The target is the lipopolysaccharide export system protein LptA from Alteromonadaceae.

Target sequence: MYKPNMIPSLKHNLLLCLLACGGAQATEGDFQQPIQVSSGSQFVDGKNKTSVFKDNVRIEQGSLLIQADEVEVIASEGKGKEVFIATGNPTTYSQLMEDGSRISASAQRIQYRVNGRQIALEGQAQFQQDNSMVKGDRIIFDMDAEQLLAEGSKQGEERVTTVFQPEEKAAGNDNQNQKEPQEP

Starting minibinder sequence: SSAIFHLIRLLFLAILAQAMAGAMSKEEKEDFLEWFEDVYEDFLEENPSESQKEAAESMLERVREILSQ

Backbone model:
């Protein structure tokens, strides 16, 4: 049993070349689409640089889609302290990325904070990127530390569930091909 | 990655610009555009891909149109 190794850096370079040809075109078309926000009501405060959208909020730009009951965009505390908050039952986000991967998320509350460079999913949180998925009560992305923290509920009713599919398993086989044990 | 974080930030600022444009003075629009452009430069410092750069440029062009009356 030899450990394979060091393939991530080679895959990084090859993946970049492939994405430039294929995935980039799909995401470019999306980004040229208009930004459309629909809601039942909207409050705008130009002096405090805040907007609140309520009642079946839908934000679209090409493949980017956010759906929520309420969305707040808050820039009142100045540059570098912007906050975006979406709440719903559930709030959802999805987008096709330039590398061809699909990202989706759901939670009761999604919070984006520039100060601290953090994204938080709270309440029945789920995050999926292509074949990988994480579920928990709360999922926090710390962009500075490049860390994802997932937590179950404090009472133990909701556990963290993580599914990771190695790229070699894109053929859809079961666990018979793994070289190292992944289960205890 | 980090570049994606700033793309999302640009998107939220663009949404805010679109929502607030009718409620801002010309001077406030110029200040907000300068804010948006500062964030765009922060985005460029994260070594974005060419496709990410094109996306951010498209948003910048739209925000300039929205805020130019």
């Amino acid at each position: 049993m030899y450990k394979p190794n060091m393939i991530p850096s080679l895959k990084h370079n090859l993946l970049l070349c492939l994405l430039a040809c294929g995935g980039a075109q799909a995401t470019e078309g999306d980004f040229q689409q208009p930004i459309q926000v629909s809601s039942g009501s909207q409050f705008v405060d130009g002096k405090n640089k805040t907007s609140v959208f309520k009642d079946n909020v839908r934000i679209e730009q090409g493949s980017l889609l956010i759906q929520a009951d309420e969305v707040e965009v808050i820039a009142s505390e100045g540059k570098g302290k912007e906050v975006f908050i979406a709440t719903g039952n559930p709030t959802t986000y999805s987008q096709l990325m330039e590398d061809g991967s699909r990202i989706s998320a759901s939670a009761q509350r999604i919070q984006y904070r520039v100060n601290g460079r953090q994204i938080a999913l709270e309440g029945q949180a789920q995050f999926q990127q292509d074949n990988s998925m994480v579920k928990g009560d709360r999922i926090i992305f710390d962009m500075d530390a490049e860390q994802l923290l997932a937590e179950g509920s404090k009472q133990g009713e909701e556990r963290v569930t993580t599914v990771f599919q190695p790229e070699e398993k894109a053929a859809g086989n079961d666990n018979q091909n793994q070289k190292e044990p992944q289960e205890p | 990655s980090s570049a994606i974080f700033h793309l999302i930030r640009l998107l939220f600022l663009a949404i805010l610009a679109q929502a607030m444009a009718g409620a801002m003075s010309k001077e406030e629009k110029e200040d907000f555009l300068e804010w948006f452009e500062d964030v765009y430069e922060d985005f460029l410092e994260e070594n974005p891909s060419e496709s990410q750069k094109e996306a951010a440029e498209s948003m910048l062009e739209r925000v300039r149109e929205i805020l130019s009356q």

All structures and changes in binding described here were predicted by computation, not measured.

The first mutant carried Phe5Tyr in helix 1 of the binder. Phe5 lay against target Tyr112, Val114, Arg117 and Met143, with a backbone hydrogen bond to Tyr112. The substitution loosened the predicted grip. Tyrosine kept those contacts and added hydrogen bonds to the target backbone at Arg113, Val114 and Arg117, while binder Arg62 left target Pro34. Burying a hydroxyl means stripping away its water, which may have cost more than the bonds repaid.

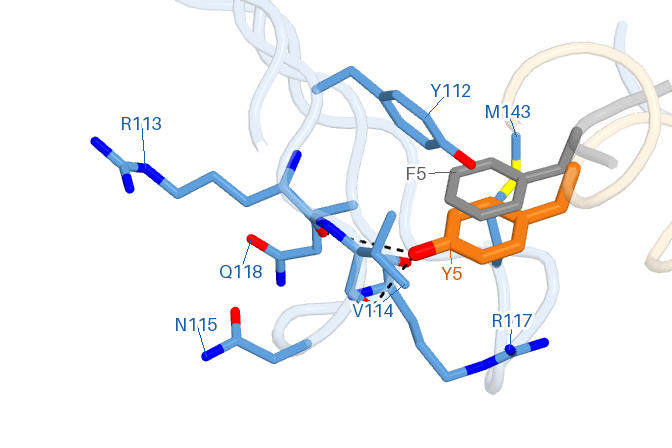
Phe5Tyr near target Tyr112, Val114, Arg117 and Met143, with the old side chain gray, the new one orange and target residues blue. Only one of the repeated predictions is pictured each time, with dashes for its possible hydrogen bonds; the text counts only contacts that most of the models share.

Leu16Met changed a helix 1 residue that rested on target Lys49, Thr50, Ser51 and Val73. This was likely a far poorer binder than the working design, still the starting sequence. Methionine retained only Val73, and binder Phe32 lost target Lys49. Branched leucine probably filled this site better than a slender, flexible chain could.

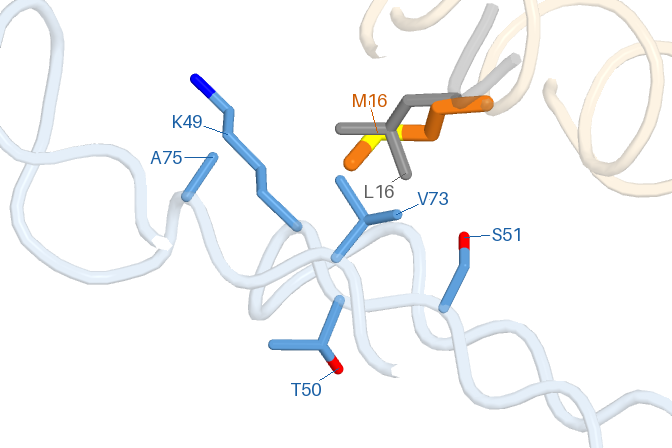
Leu16Met with target Lys49, Thr50, Ser51 and Val73.

Glu54Tyr, in helix 3, replaced a negative charge close to target Glu28. Predicted binding stayed about the same, and the substitution was not kept. Tyrosine met target Phe31, but the binder shifted, trading contacts around its Phe5 and Phe12. Those trades may have offset any relief of repulsion.

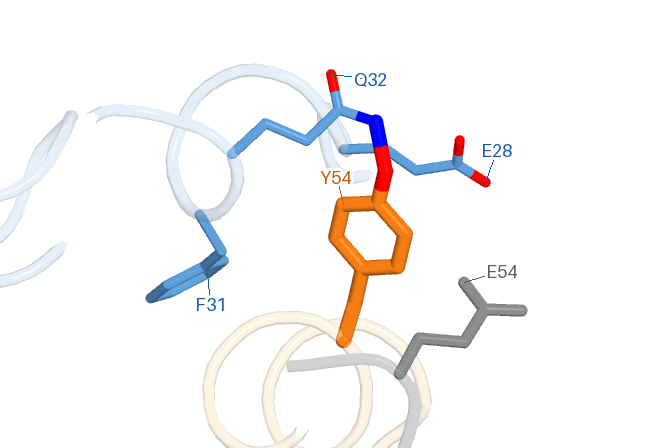
Glu54Tyr with target Glu28, Phe31 and Gln32.

Met20Lys/Met59Gln altered two helices. Met20, in helix 1, touched target Val44 and Lys49, while Met59, in helix 3, only grazed target Gln61. The modelled interface was far less stable, and the binder could not be placed reliably. A positive charge beside target Lys49 may have been unfavorable, but neither substitution was tested alone.

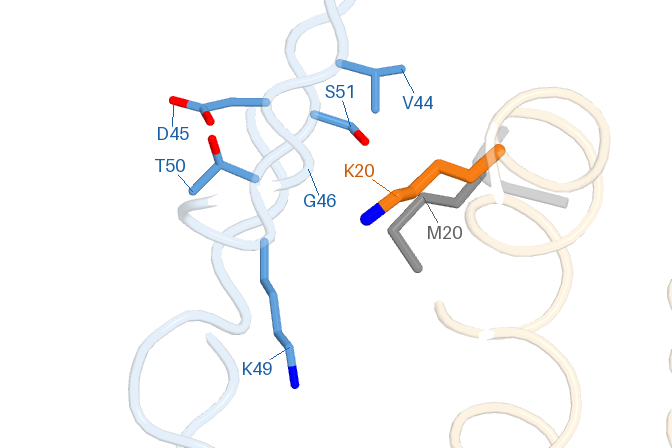
Met20Lys with target Val44, Gly46 and Lys49.

Arg9His changed a helix 1 residue that formed a salt bridge with target Glu82, touched Val114 and made a backbone hydrogen bond to Tyr112. The mutant was predicted to associate less readily than the working design. Histidine kept these partners but offered Glu82 a hydrogen bond in place of the salt bridge, and binder Ile15 and Leu16 lost some packing. The shorter, mostly neutral side chain was probably a poorer match for the carboxylate.

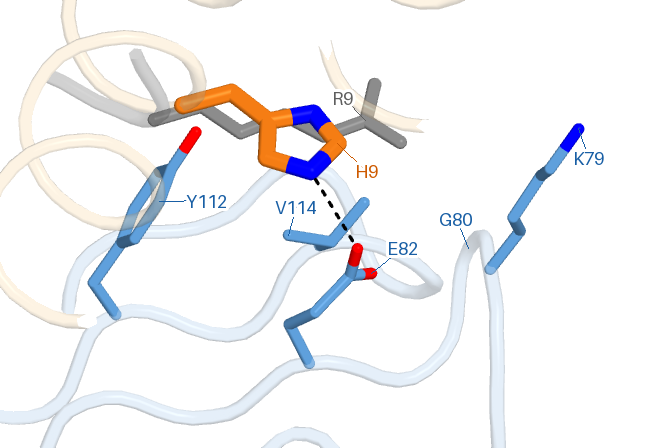
Arg9His with target Glu82, Tyr112 and Val114.

Ala23Gln lengthened a residue late in helix 1 that had no lasting contact with the target. The predicted grip tightened, and this mutant became the working design. Glutamine lay against target Gly46 and hydrogen-bonded to its backbone, plausibly because its amide could reach where a methyl group could not. The binder also shifted, bringing its Arg9 to target Phe84 and its Leu11 to target Ile59, so the gain may not have been purely local.

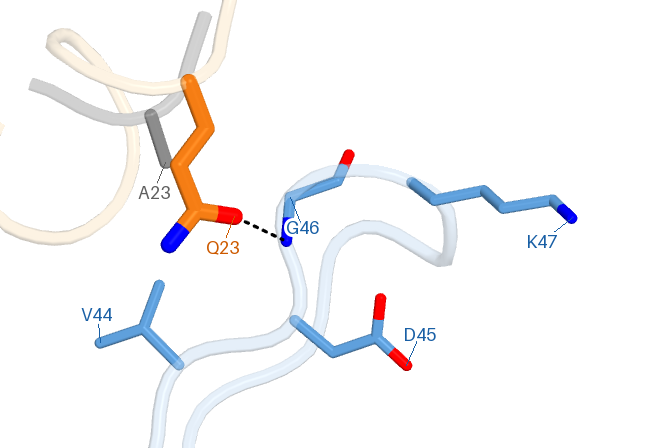
Ala23Gln with target Val44, Asp45, Gly46 and Lys47.

Leu13Phe enlarged a helix 1 residue that just brushed target Glu82. The result was likely a much poorer binder. The ring met target Ala75 and Glu82, but binder Arg9 and Leu11 lost their new contacts with Phe84 and Ile59. The added bulk may have disturbed the seating of the helix.

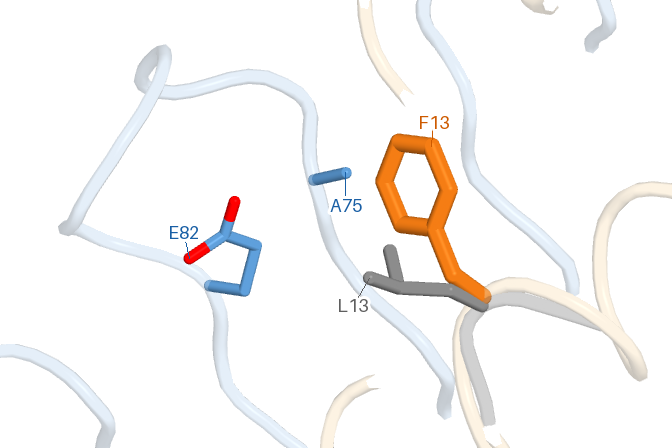
Leu13Phe with target Ala75 and Glu82.

Met20Phe returned to binder position 20, now against target Gly46 and Lys49. Predicted binding deteriorated sharply, and no dependable arrangement of the complex emerged. Taken with the earlier lysine mutant, this suggested a site suited to a flexible, uncharged chain, though there were no contacts to confirm it.

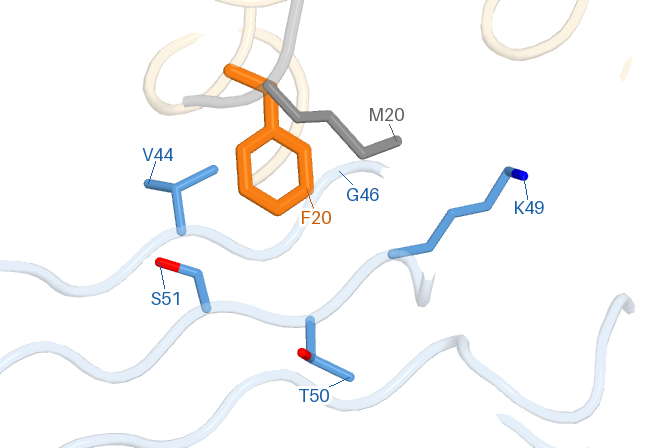
Met20Phe with target Val44, Gly46 and Lys49.

His6Ile/Ser51Arg changed helices 1 and 3 together. His6 touched target Met143, and Ser51 lay against target Glu98, with a backbone hydrogen bond to it. The modelled interface was more stable, and both substitutions entered the working design. Ile6 only skimmed target Tyr112, while Arg51 preserved serine's contacts without forming a salt bridge. Binder Ile8 and Arg9 gained packing against target Tyr112, and binder Ser49 gained a hydrogen bond to target Glu98. These adjustments may have helped, but neither substitution could be credited separately.

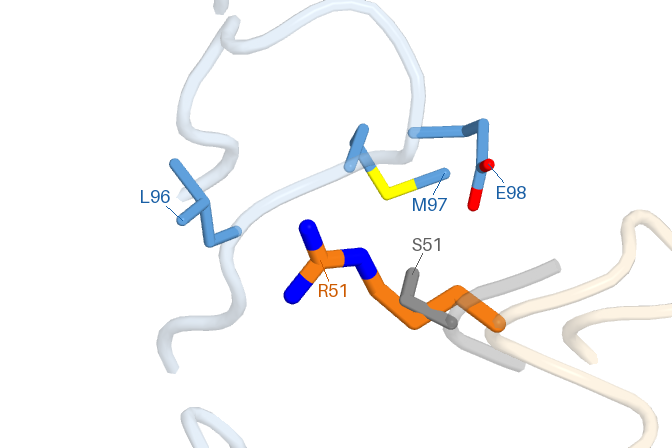
Ser51Arg with target Leu96, Met97 and Glu98.

Leu13Val shortened binder Leu13, which by then sat against target Glu82. The mutant was expected to associate far less readily. Valine made no persistent contact, and the binder shifted, its Arg9 leaving target Phe84 and its Phe12 leaving target Val73. Since a larger and a smaller residue both fared badly, leucine's size and shape probably helped to seat helix 1.

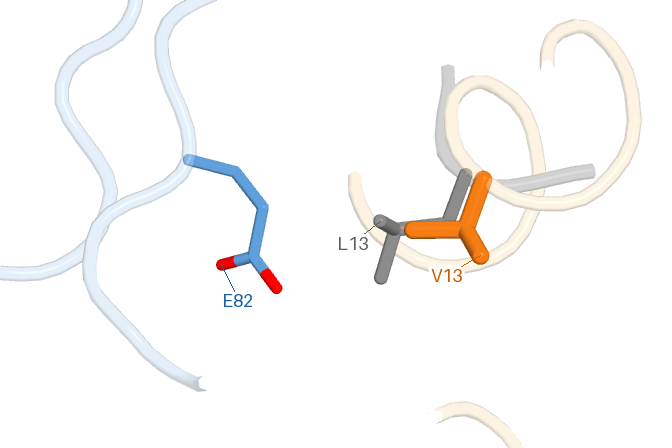
Leu13Val with target Glu82.

Glu61Arg reversed the charge of a helix 3 residue that scarcely reached target Phe31. The predicted grip stayed much as it was, and the substitution was set aside. Arginine found no steady partner, although binder Glu54 gained contact with Phe31. This position was probably too peripheral for its charge to matter.

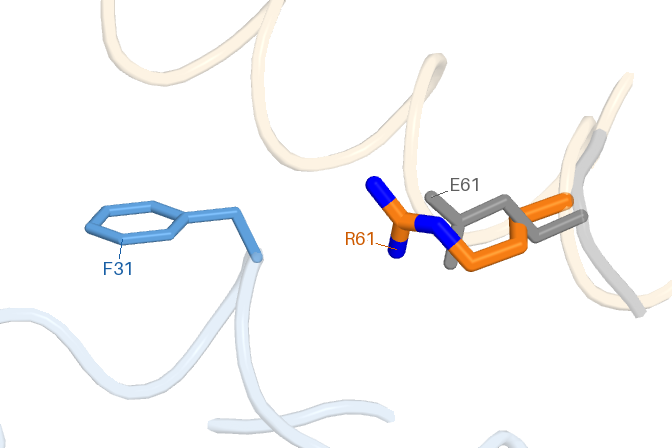
Glu61Arg with target Phe31.

Phe32Gln replaced a helix 2 ring that leaned on target Lys49. This was likely a far poorer binder than the working design, and its position on the target was uncertain. An aromatic ring can cover the hydrocarbon stem of lysine and may also brace the binder's own helices, roles that a polar amide would fill poorly.

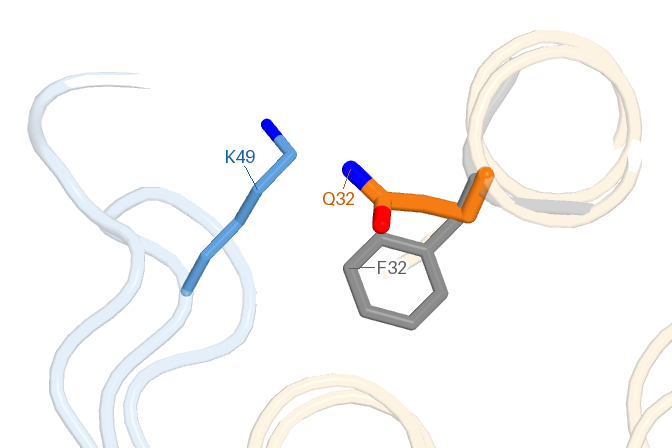
Phe32Gln laid onto the earlier design's pose, with target Lys49.

Ala55Gly removed a methyl group from helix 3, where Ala55 made a backbone hydrogen bond to target Gln61. Predicted binding improved, and the mutant became the working design. Glycine touched target Phe31 and Gln32 only lightly, but binder Ile4 and Leu7 gained contact with Phe31, and binder Phe12 with target Ile59. Although glycine usually destabilizes a helix, here it may have made room for closer hydrophobic packing, outweighing the contacts lost elsewhere.

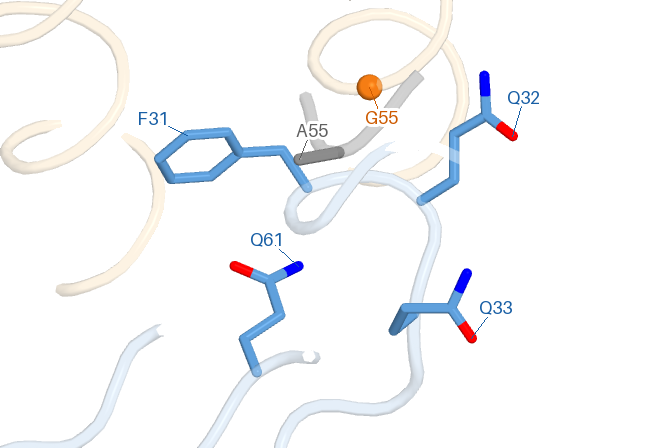
Ala55Gly with target Phe31, Gln32 and Gln61.

Arg51His revisited helix 3, where Arg51 rested against target Gly29 and Glu98. The modelled interface was about as stable as before, and arginine was retained. Histidine made only glancing contact with those residues and with target Glu28, suggesting that neither a full positive charge nor close packing was essential here.

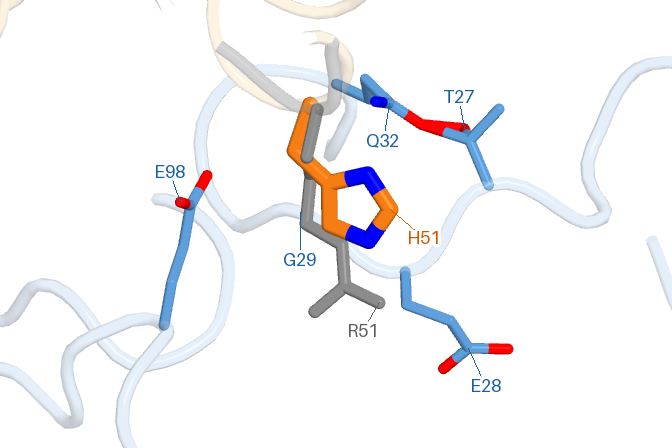
Arg51His with target Glu28, Gly29 and Glu98.

Arg51Tyr put a larger ring in place of the same arginine beside target Gly29 and Glu98. The mutant was predicted to associate about as readily as the working design, so arginine again stayed. Tyrosine kept both contacts and hydrogen-bonded to the backbone of target Asp30, while binder Glu54 lost its hydrogen bond to target Gln32. The position appeared tolerant of quite different side chains.

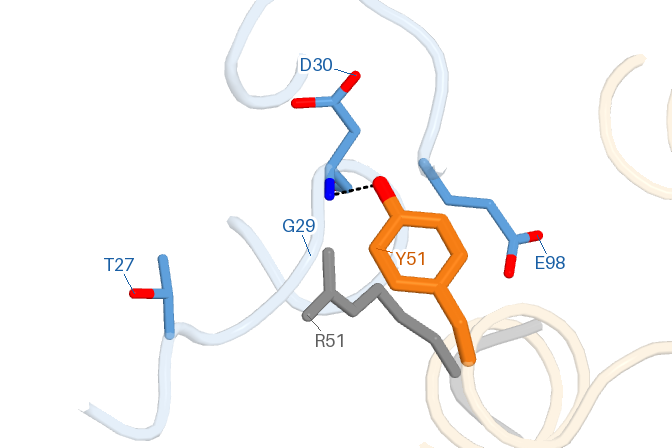
Arg51Tyr with target Gly29, Asp30 and Glu98.

The best design overall combined His6Ile/Ala23Gln/Ser51Arg/Ala55Gly. It was predicted to bind far better than the starting design, with a confidently modelled interface.

Final sequence: SSAIFILIRLLFLAILAQAMAGQMSKEEKEDFLEWFEDVYEDFLEENPSERQKEGAESMLERVREILSQ

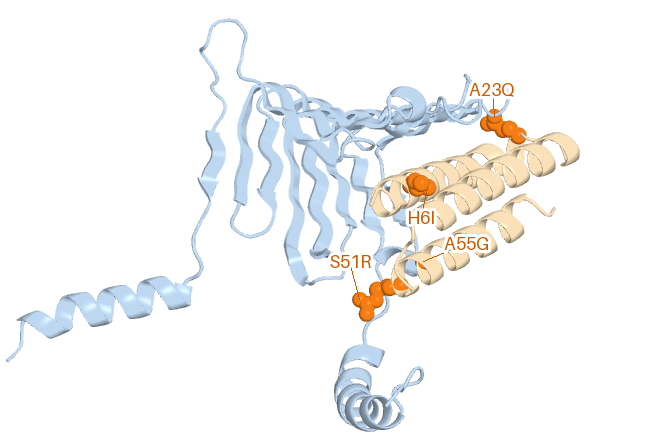
The whole final complex, with the target pale blue, the binder pale orange and side chains that differ from the start shown as orange spheres.

For this target, the predictions favored a largely hydrophobic helix 1 laid across the strands. Binder Leu11, Phe12 and Ile15, never varied, covered a patch including target Ile35, Phe53, Ile59 and Phe84. Binder position 5 preferred phenylalanine to tyrosine, positions 13 and 16 preferred leucine, and position 20 preferred methionine. The favored polar residues had definite partners, with binder Arg9 pairing with target Glu82 and binder Gln23 reaching the target backbone at Val44 and Gly46.

In helix 2, the predictions favored keeping Phe32 against target Lys49, alongside the untested Trp35 and the salt bridge from binder Asp38 to target Lys79. In helix 3, they favored glycine at 55, near target Phe31, while positions 51, 54 and 61 tolerated the changes tried. They argued against resizing binder Leu13, straightening the chain at 16, placing a ring or possibly a positive charge at 20, removing the charge at 9, or making position 32 polar.